Target, archaeal elongation factor 1-beta: MPGKVAVIFQVYADAGKEEAVKKEIVEKLNPKGVQLEEVAFGIKIIKVMFINDDQAGTTDKEEAELRKISGVNEVEVIDESLL

Starting antibody Fv: VH: QVQLVQSGAEVKKPGSSVKVSCKASGGSLSHHTISWVRQAPGQGLEWMGWIRVYRDKTNYAQKFQGRVIITADESSNTAYMELNSLKSEDTAVYYCAKEQVRVREDDGGYLIKSLEIWGQGTMVTVSS VL: DIVLTQTPLSLPVSLGDQASISCRSSQSVSDPFNFTFLHWYLQKPGQSPKLLIYKGSNLASGVPDRFSGSGSGTDFTLKISRVEAEDLGVYFCSQTRRRGRQTFGAGTKLELK

Backbone model:
Amino acid sequence: MPGKVAVIFQVYADAGKEEAVKKEIVEKLNPKGVQLEEVAFGIKIIKVMFINDDQAGTTDKEEAELRKISGVNEVEVIDESLL
Amino acid sequence: QVQLVQSGAEVKKPGSSVKVSCKASGGSLSHHTISWVRQAPGQGLEWMGWIRVYRDKTNYAQKFQGRVIITADESSNTAYMELNSLKSEDTAVYYCAKEQVRVREDDGGYLIKSLEIWGQGTMVTVSS
Amino acid sequence: DIVLTQTPLSLPVSLGDQASISCRSSQSVSDPFNFTFLHWYLQKPGQSPKLLIYKGSNLASGVPDRFSGSGSGTDFTLKISRVEAEDLGVYFCSQTRRRGRQTFGAGTKLELK
Repeated sequence: MPGKVAVIFQVYADAGKEEAVKKEIVEKLNPKGVQLEEVAFGIKIIKVMFINDDQAGTTDKEEAELRKISGVNEVEVIDESLL
Repeated sequence: QVQLVQSGAEVKKPGSSVKVSCKASGGSLSHHTISWVRQAPGQGLEWMGWIRVYRDKTNYAQKFQGRVIITADESSNTAYMELNSLKSEDTAVYYCAKEQVRVREDDGGYLIKSLEIWGQGTMVTVSS
Repeated sequence: DIVLTQTPLSLPVSLGDQASISCRSSQSVSDPFNFTFLHWYLQKPGQSPKLLIYKGSNLASGVPDRFSGSGSGTDFTLKISRVEAEDLGVYFCSQTRRRGRQTFGAGTKLELK
């Protein structure tokens, strides 16, 4: 297989729902990595990593699925890197 | 392993443009991020920008925004860096380099990015 | 913007000496999920740069163990336990930021006295 792509999302959840959103991300999407991180006082983000085949639309599908999770406020792709 | 071979030295006049090529072998260009880095004589390294063919995406250092154009031609497996409105201070060796990405799955996953494979460099001399 | 400050800019040595080169970042390089790690490159005379140390302390393939890297936060050090002739050249530290932007230090020239 030619390339694989690592994709990193930054997910903002509604205040107080970060752990529940993290759990649902793991259960529904089985990412390669997920971490809840406090980036400022009272502000937490969920960093999510996927490893995708180098195919069109894969990242868009993952972004759409993340946005469907109850309690997700904002989703941003912060990196896409060829492996 | 990917190898990068660059075009030959060039002598240019102020106000003109240069386009340096970087041909990849041992893999498709579309699966790589290629950075361009220059080095003026006796000076340090200066990152200019990169291209990711995968998403048809470029990113330029602020200093070069508006003067640099980085492109790729998949049919020839070659990346290009074009620098416009040349000045004497643009006299430098221009390198292309492939980004190495190491994935670590611990601690929620993270990426380690470095420039491991470098072209041989292309000397561009700008003199009036 | 991240600025990497290397000291010294020139380091004259005798063969067999220990050598120590510092790199200070204007912002912390530790970010457990981002892409901002400090690396060291060696550029020998007339050659392209070569990766020497990645992520502060990891030796690149084929790099002898007389080289070591250390540091955290904003302060990083490269050490050579016994300088050999093949170690002469210019050492650059480097840091990658979000969106793949890169910054290099000004370089430290390791040269014979």

The site is mainly a face of β-strands. Its hydrophobic residues, A6, I8, M49 and I51, together with L83 at the C-terminus, are bordered by the basic K32 and K47 and the acidic E37, D54, D79 and E80. CDR-H3 lies across the hydrophobic part, with CDR-H1, CDR-H2 and the light chain around it.

Antibody residues carry the prefix H: or L: and are numbered sequentially along each chain, while target residues have no prefix. Every structure, and every gain, loss or tie described here, is estimated by computation rather than measured. Each variant is compared with the parent sequence, the best design up to that point.

## Variant 1: two glycine exchanges

H:G109P alters a CDR-H3 glycine that grazes M49, and L:N34G a CDR-L1 asparagine that grazes K47. The prediction is about level with the parent. In a shifted pose, the proline packs against G33, V34, Q35, K47, V48 and M49, while L:G34 has no steady contact. Losses elsewhere, including the hydrogen bond from H:H31 to D54, may offset the new packing.

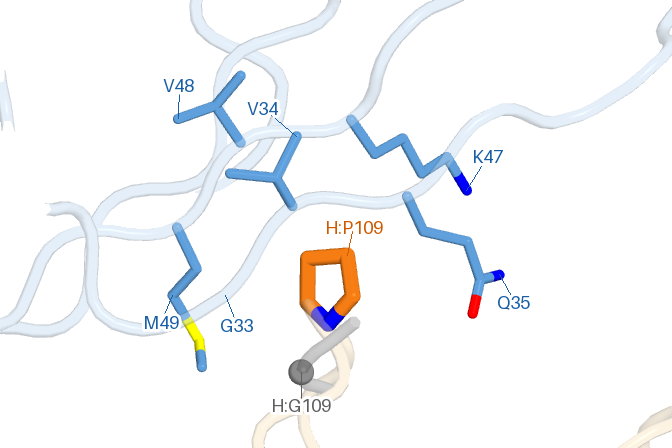
H:G109P beside G33–Q35 and K47–M49, with the old side chain in gray, the new one in orange and target residues in blue. Here and below, any dashes link polar atoms that lie close in one sampled model; the discussion ignores those that don't recur across predictions.

## Variant 2: CDR-H1 and CDR-H3

H:G109P is now paired with H:H31R, which replaces a histidine that packs on P2 and D54 and hydrogen-bonds to the latter. Again the modelled interaction is essentially unchanged. The arginine forms a salt bridge with D54 and the proline packs much as before, but the pose moves and L:F33 leaves K47. Added contacts need not bring a net gain.

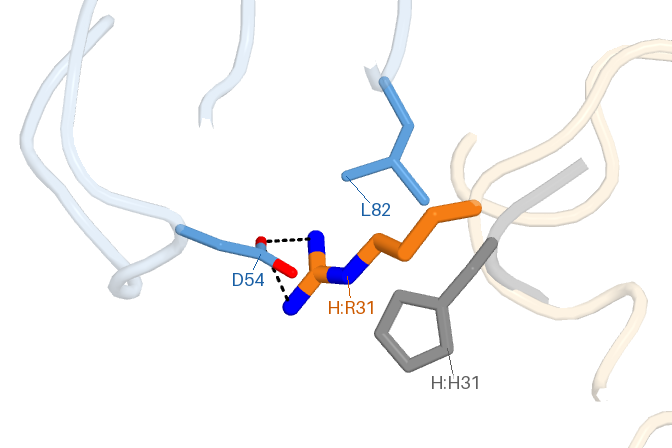
H:H31R with D54 and L82, the parent overlaid on the new pose.

## Variant 3: a hydroxyl and two glutamates

H:Y54F removes the hydroxyl of a tyrosine resting on E80. L:P32E changes a proline lightly touching Q35 and E37, and L:R98E an arginine that hydrogen-bonds to Q10 near the like-charged K47. This variant is predicted to bind worse. No reliable pose emerges, so the cause is uncertain, although a glutamate near E37 could be repelled.

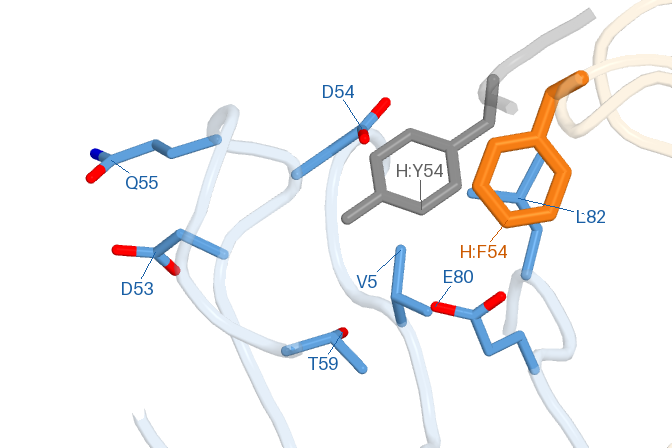
H:Y54F among V5, D54, E80 and L82.

## Variant 4: three hydrogen-bonding and charged positions

H:G108P replaces a glycine whose backbone hydrogen-bonds to that of V34. It comes with H:K113R, at a lysine bonded to D79 and S81, and L:D31N, at an aspartate that pairs with K47 close to E37. The variant comes out far behind in the prediction, and the model cannot place it confidently. Proline lacks an amide hydrogen and asparagine lacks a charge, so either could break an existing bond, but their effects are not separable.

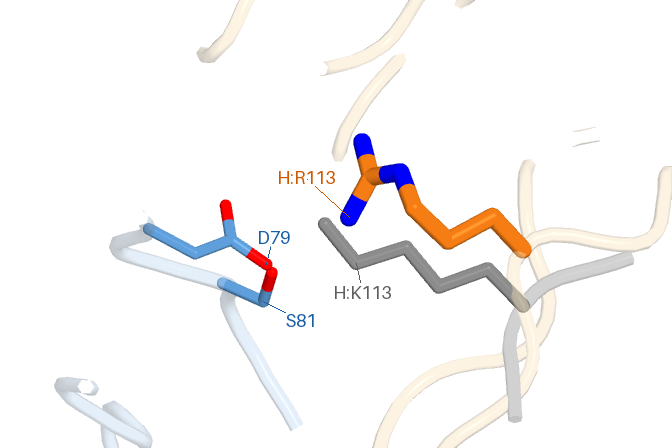
H:K113R with D79 and S81, overlaid on the parent pose.

## Variant 5: three aromatic residues

H:Y54F, at the tyrosine on E80, is combined with L:F33L and L:F35L. Both CDR-L1 phenylalanines pack on I8, and L:F33 also covers K47 and V48. By the model, the variant is much less likely to bind, and its pose is unresolved. Leucines may cover this patch less fully than rings do, though H:Y54F could also contribute.

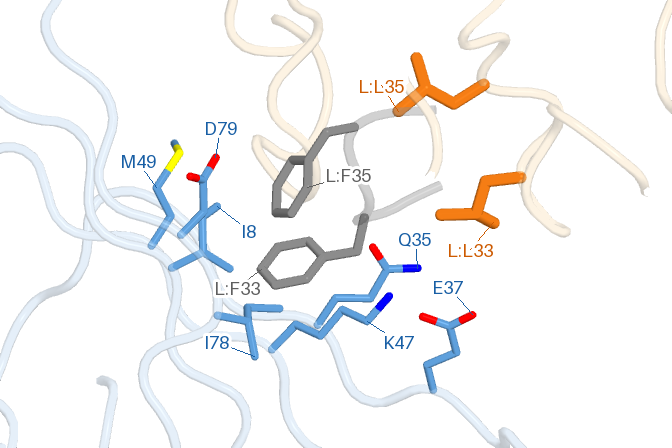
L:F33L and L:F35L near I8, K47 and M49, overlaid on the parent pose.

## Variant 6: two basic residues

H:R55D and H:K113N alter the salt-bridge partners of E80 and D79, respectively. The modelled interaction gets much weaker, with no dependable pose. A plausible reason is electrostatic: this acidic stretch loses two complementary charges and is offered an aspartate instead.

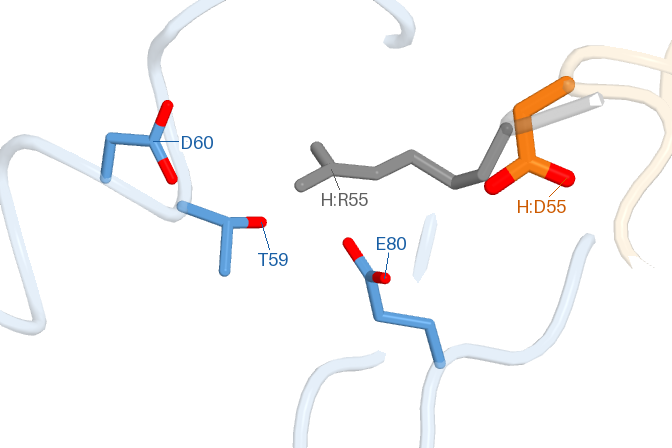
H:R55D near T59, D60 and E80, overlaid on the parent pose.

## Variant 7: tyrosine exchanges

H:Y110N replaces a tyrosine that brushes M49, while L:F33Y and L:F35Y add hydroxyls to the rings on I8. The result is far inferior by the score and cannot be positioned with confidence. Burying hydroxyls against a hydrophobic residue may be costly, but so may removing the CDR-H3 ring.

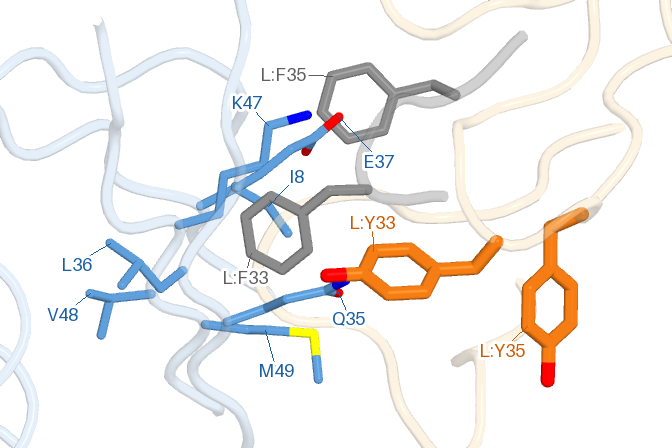
L:F33Y and L:F35Y near I8, K47 and V48, overlaid on the parent pose.

## Variant 8: position H:108

H:G108R alone changes the glycine bonded to the V34 backbone. It is predicted to bind worse. The pose shifts, the backbone bond disappears and the arginine only skims K32, a like charge. Together with variant 4, this suggests that the small, flexible glycine helps the loop approach the strand.

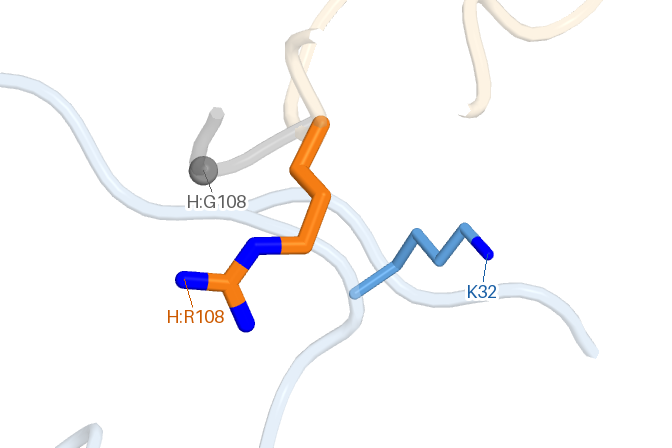
H:G108R beside K32, the parent overlaid on the new pose.

## Variant 9: three heavy-chain positions

H:H31R returns at the histidine on P2 and D54. With it come H:H32L, at a residue just reaching L82, and H:V103L, at a valine packed on M49, I51 and L83. The combination comes out ahead in the prediction and becomes the parent sequence.

H:R31 forms a salt bridge with D54, which also gains a hydrogen bond from H:Y54, while H:L32 has no steady contact. H:L103 keeps the valine's partners and may fill the space between them better. None of the three can be credited individually.

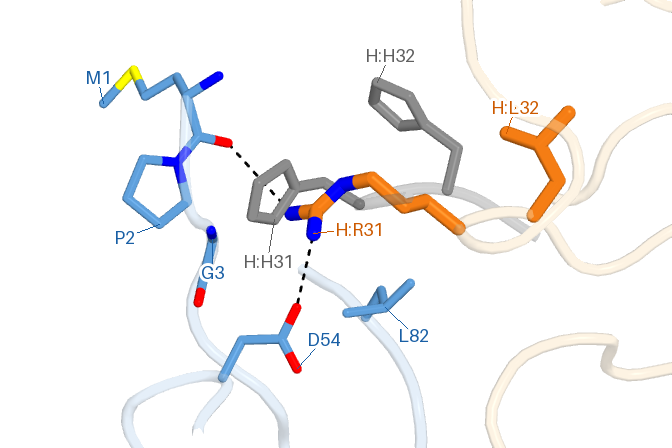
H:H31R and H:H32L near P2, D54 and L82.

## Variant 10: two prolines

H:V53P changes a CDR-H2 residue with no steady target contact, and H:G109P the glycine now grazing Q35 and M49. The modelled interaction gets stronger, and both mutations are carried forward.

The pose shifts, with H:P109 packed on G33–Q35 and K47–M49. H:D107 takes over the K32 salt bridge from H:E105, and H:Y110 hydrogen-bonds to E37. Since H:G109P gave no net gain in variants 1 and 2, the benefit may depend on the new background or on H:P53 stiffening its loop.

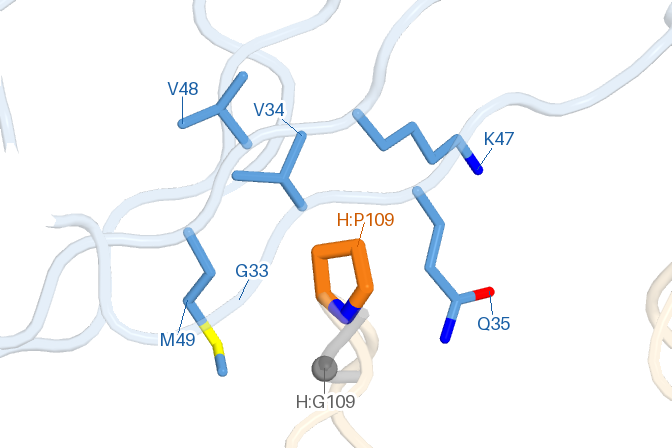
H:G109P against G33–Q35 and K47–M49, the parent overlaid on the new pose.

## Variant 11: position L:98

L:R98E reverses the charge of a CDR-L3 arginine that has no steady contact in the current parent. This variant is predicted to bind better and becomes the new parent. The glutamate forms a salt bridge with K47, the likely source of the gain. The same mutation was part of variant 3, which shows how a group of changes can hide one that helps in another setting.

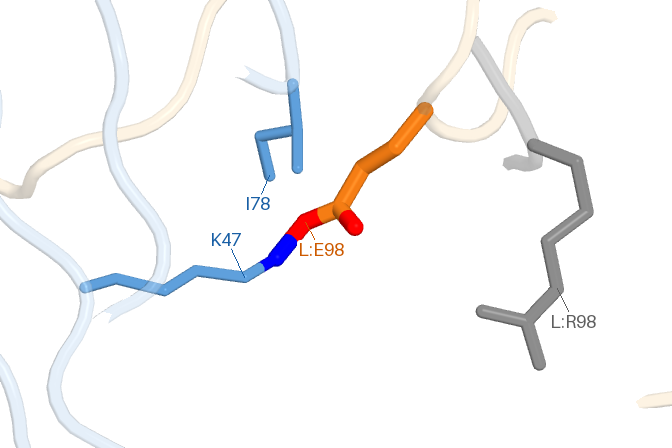
L:R98E with K47 and I78.

## Variant 12: an arginine and two leucines

H:R55G removes the partner of E80, H:L103I reshapes the leucine on M49, I51 and L83, and H:L111R replaces the leucine on A6 and I8. The variant falls far behind in the prediction and has no credible pose. A charge forced onto the hydrophobic patch is a likely cause, perhaps compounded by the other two changes.

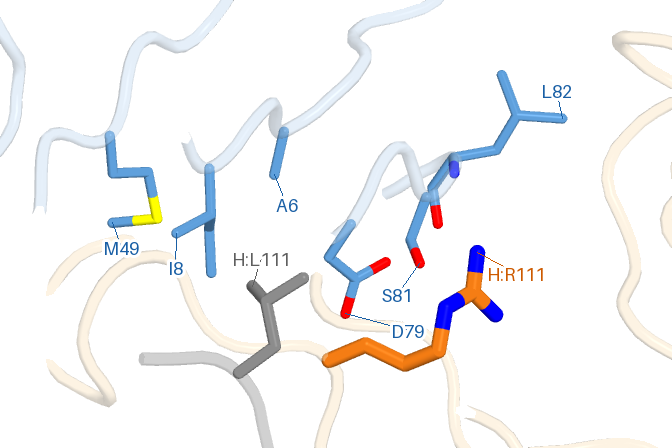
H:L111R near A6, I8 and M49, overlaid on the parent pose.

## Variant 13: two aspartates and a tryptophan

H:P109D replaces the proline lying across G33–Q35 and K47–M49. L:F33W enlarges a ring that now rests on Q35, and L:E98D shortens the partner of K47. The variant is predicted to bind much worse. H:D109 touches only K32, and L:D98 no longer reaches K47. The tryptophan keeps Q35 and hydrogen-bonds to the L36 backbone, which apparently cannot make up for those losses.

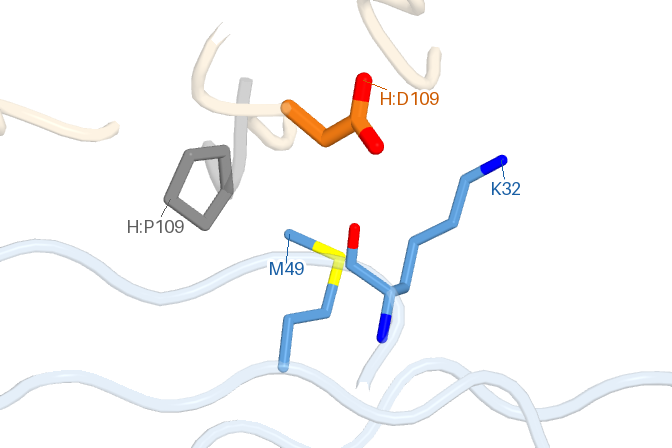
H:P109D with K32 and M49, the parent overlaid on the new pose.

## Variant 14: two aliphatic substitutions

H:P109V and L:F33L change the same broadly packed proline and the ring on Q35. By the model, binding becomes less likely. Valine keeps the proline's partners except V48, and leucine still meets Q35, but the salt bridges to K32 and K47 are lost. The proline ring may hold the loop in a shape that hydrophobicity alone cannot, although L:F33L confounds the comparison.

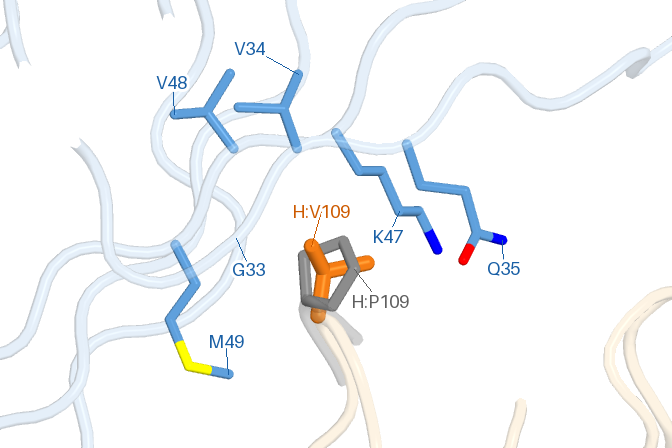
H:P109V against G33–Q35 and K47–M49.

## Variant 15: two hydroxyl side chains

H:S30T alters a serine at the fringe of L82, and H:L111S the leucine on A6 and I8. The pair is far inferior by the score, and no trustworthy pose is found. As in variant 12, a polar replacement at H:111 accompanies a large loss, suggesting that this patch needs hydrophobic cover.

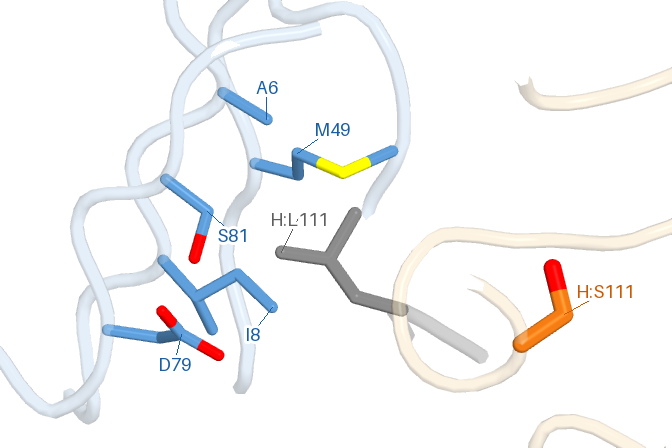
H:L111S near A6, I8 and M49, overlaid on the parent pose.

## Variant 16: position H:107

H:D107G removes the aspartate paired with K32. Predicted binding is about the same, and the parent is retained. The glycine makes only glancing contact with K32, G33 and M49, so this salt bridge seems to contribute little overall.

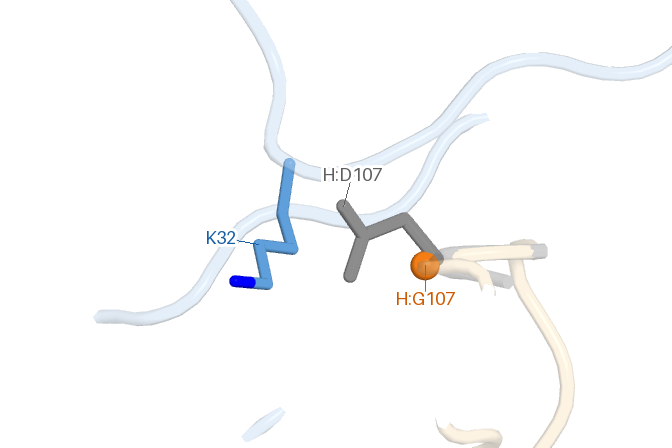
H:D107G beside K32.

## Variant 17: the CDR-H2 arginines

H:R52Y replaces an arginine that hydrogen-bonds to S81 and the E80 backbone, and H:R55G removes the salt bridge to E80. The modelled interaction gets weaker. The tyrosine packs on L82, the glycine has no steady contact, and the H:V101–L83 and L:E98–K47 contacts disappear. The new packing is probably a poor exchange for polar bonds to this acidic strand.

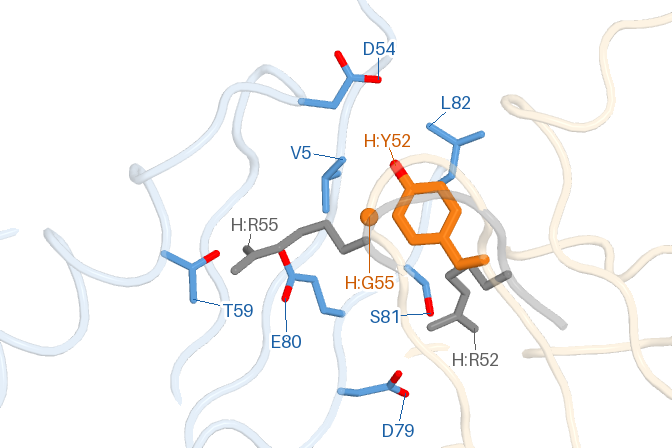
H:R52Y and H:R55G near D79, E80, S81 and L82.

## Variant 18: position L:99

L:R99S shortens an arginine that pairs with E76 and packs on I78. The prediction shows no clear difference, so the parent stands. Serine hydrogen-bonds to D79 and the I78 backbone, which may balance the loss of both the E76 salt bridge and that between L:E98 and K47.

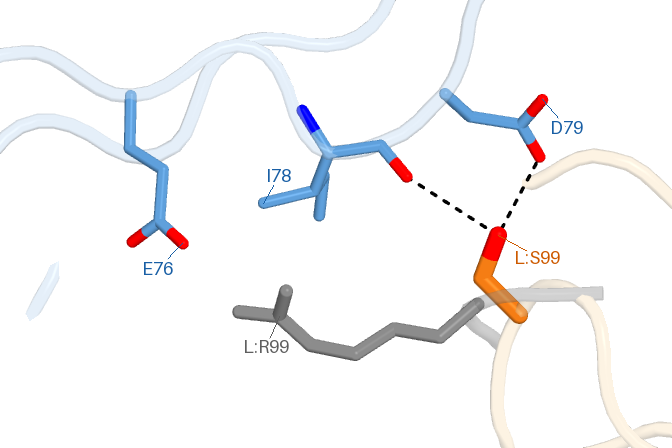
L:R99S with E76, I78 and D79.

## The resulting design and what the target favors

The best design is variant 11, carrying H:H31R, H:H32L, H:V53P, H:V103L, H:G109P and L:R98E. It is predicted to bind far better than the starting antibody, with a confidently modelled interface.

Final sequence: VH: QVQLVQSGAEVKKPGSSVKVSCKASGGSLSRLTISWVRQAPGQGLEWMGWIRPYRDKTNYAQKFQGRVIITADESSNTAYMELNSLKSEDTAVYYCAKEQVRLREDDGPYLIKSLEIWGQGTMVTVSS VL: DIVLTQTPLSLPVSLGDQASISCRSSQSVSDPFNFTFLHWYLQKPGQSPKLLIYKGSNLASGVPDRFSGSGSGTDFTLKISRVEAEDLGVYFCSQTRERGRQTFGAGTKLELK

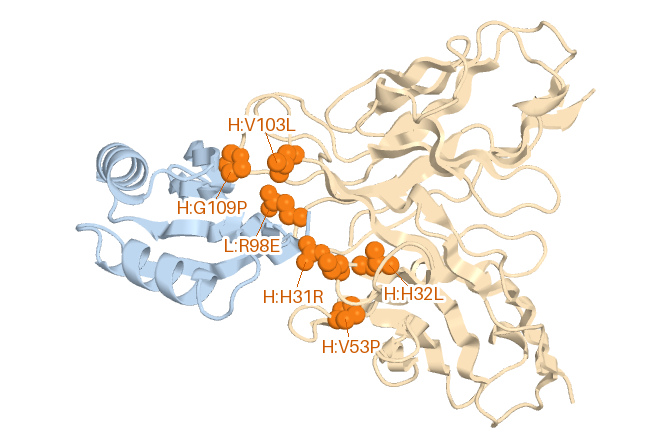
The final complex, with the target in pale blue, the binder in pale orange and side chains that differ from the start as orange spheres.

The predictions favor a hydrophobic center supplied by CDR-H3: leucine at H:111 over A6 and I8, leucine at H:103 against M49, I51 and L83, and valine at H:101 on S81 and L83. Glycine at H:108 followed by proline at H:109 suits the approach to the G33–Q35 strand, with H:Y110 bonding to E37.

Around this center, they favor complementary charge. H:R31 faces D54, and H:R52, H:R55 and H:K113 engage D79–S81. K47 is best met by a glutamate at L:98, the only mutation to give a predicted gain on its own. The salt bridges from H:107 and L:99 appear replaceable.

The changes to avoid, by these predictions, are arginine at H:108 and, less certainly because they were only tried in combination, polar residues at H:111, loss of the basic residues facing D79 and E80, and replacement of H:P109 or the CDR-L1 phenylalanines.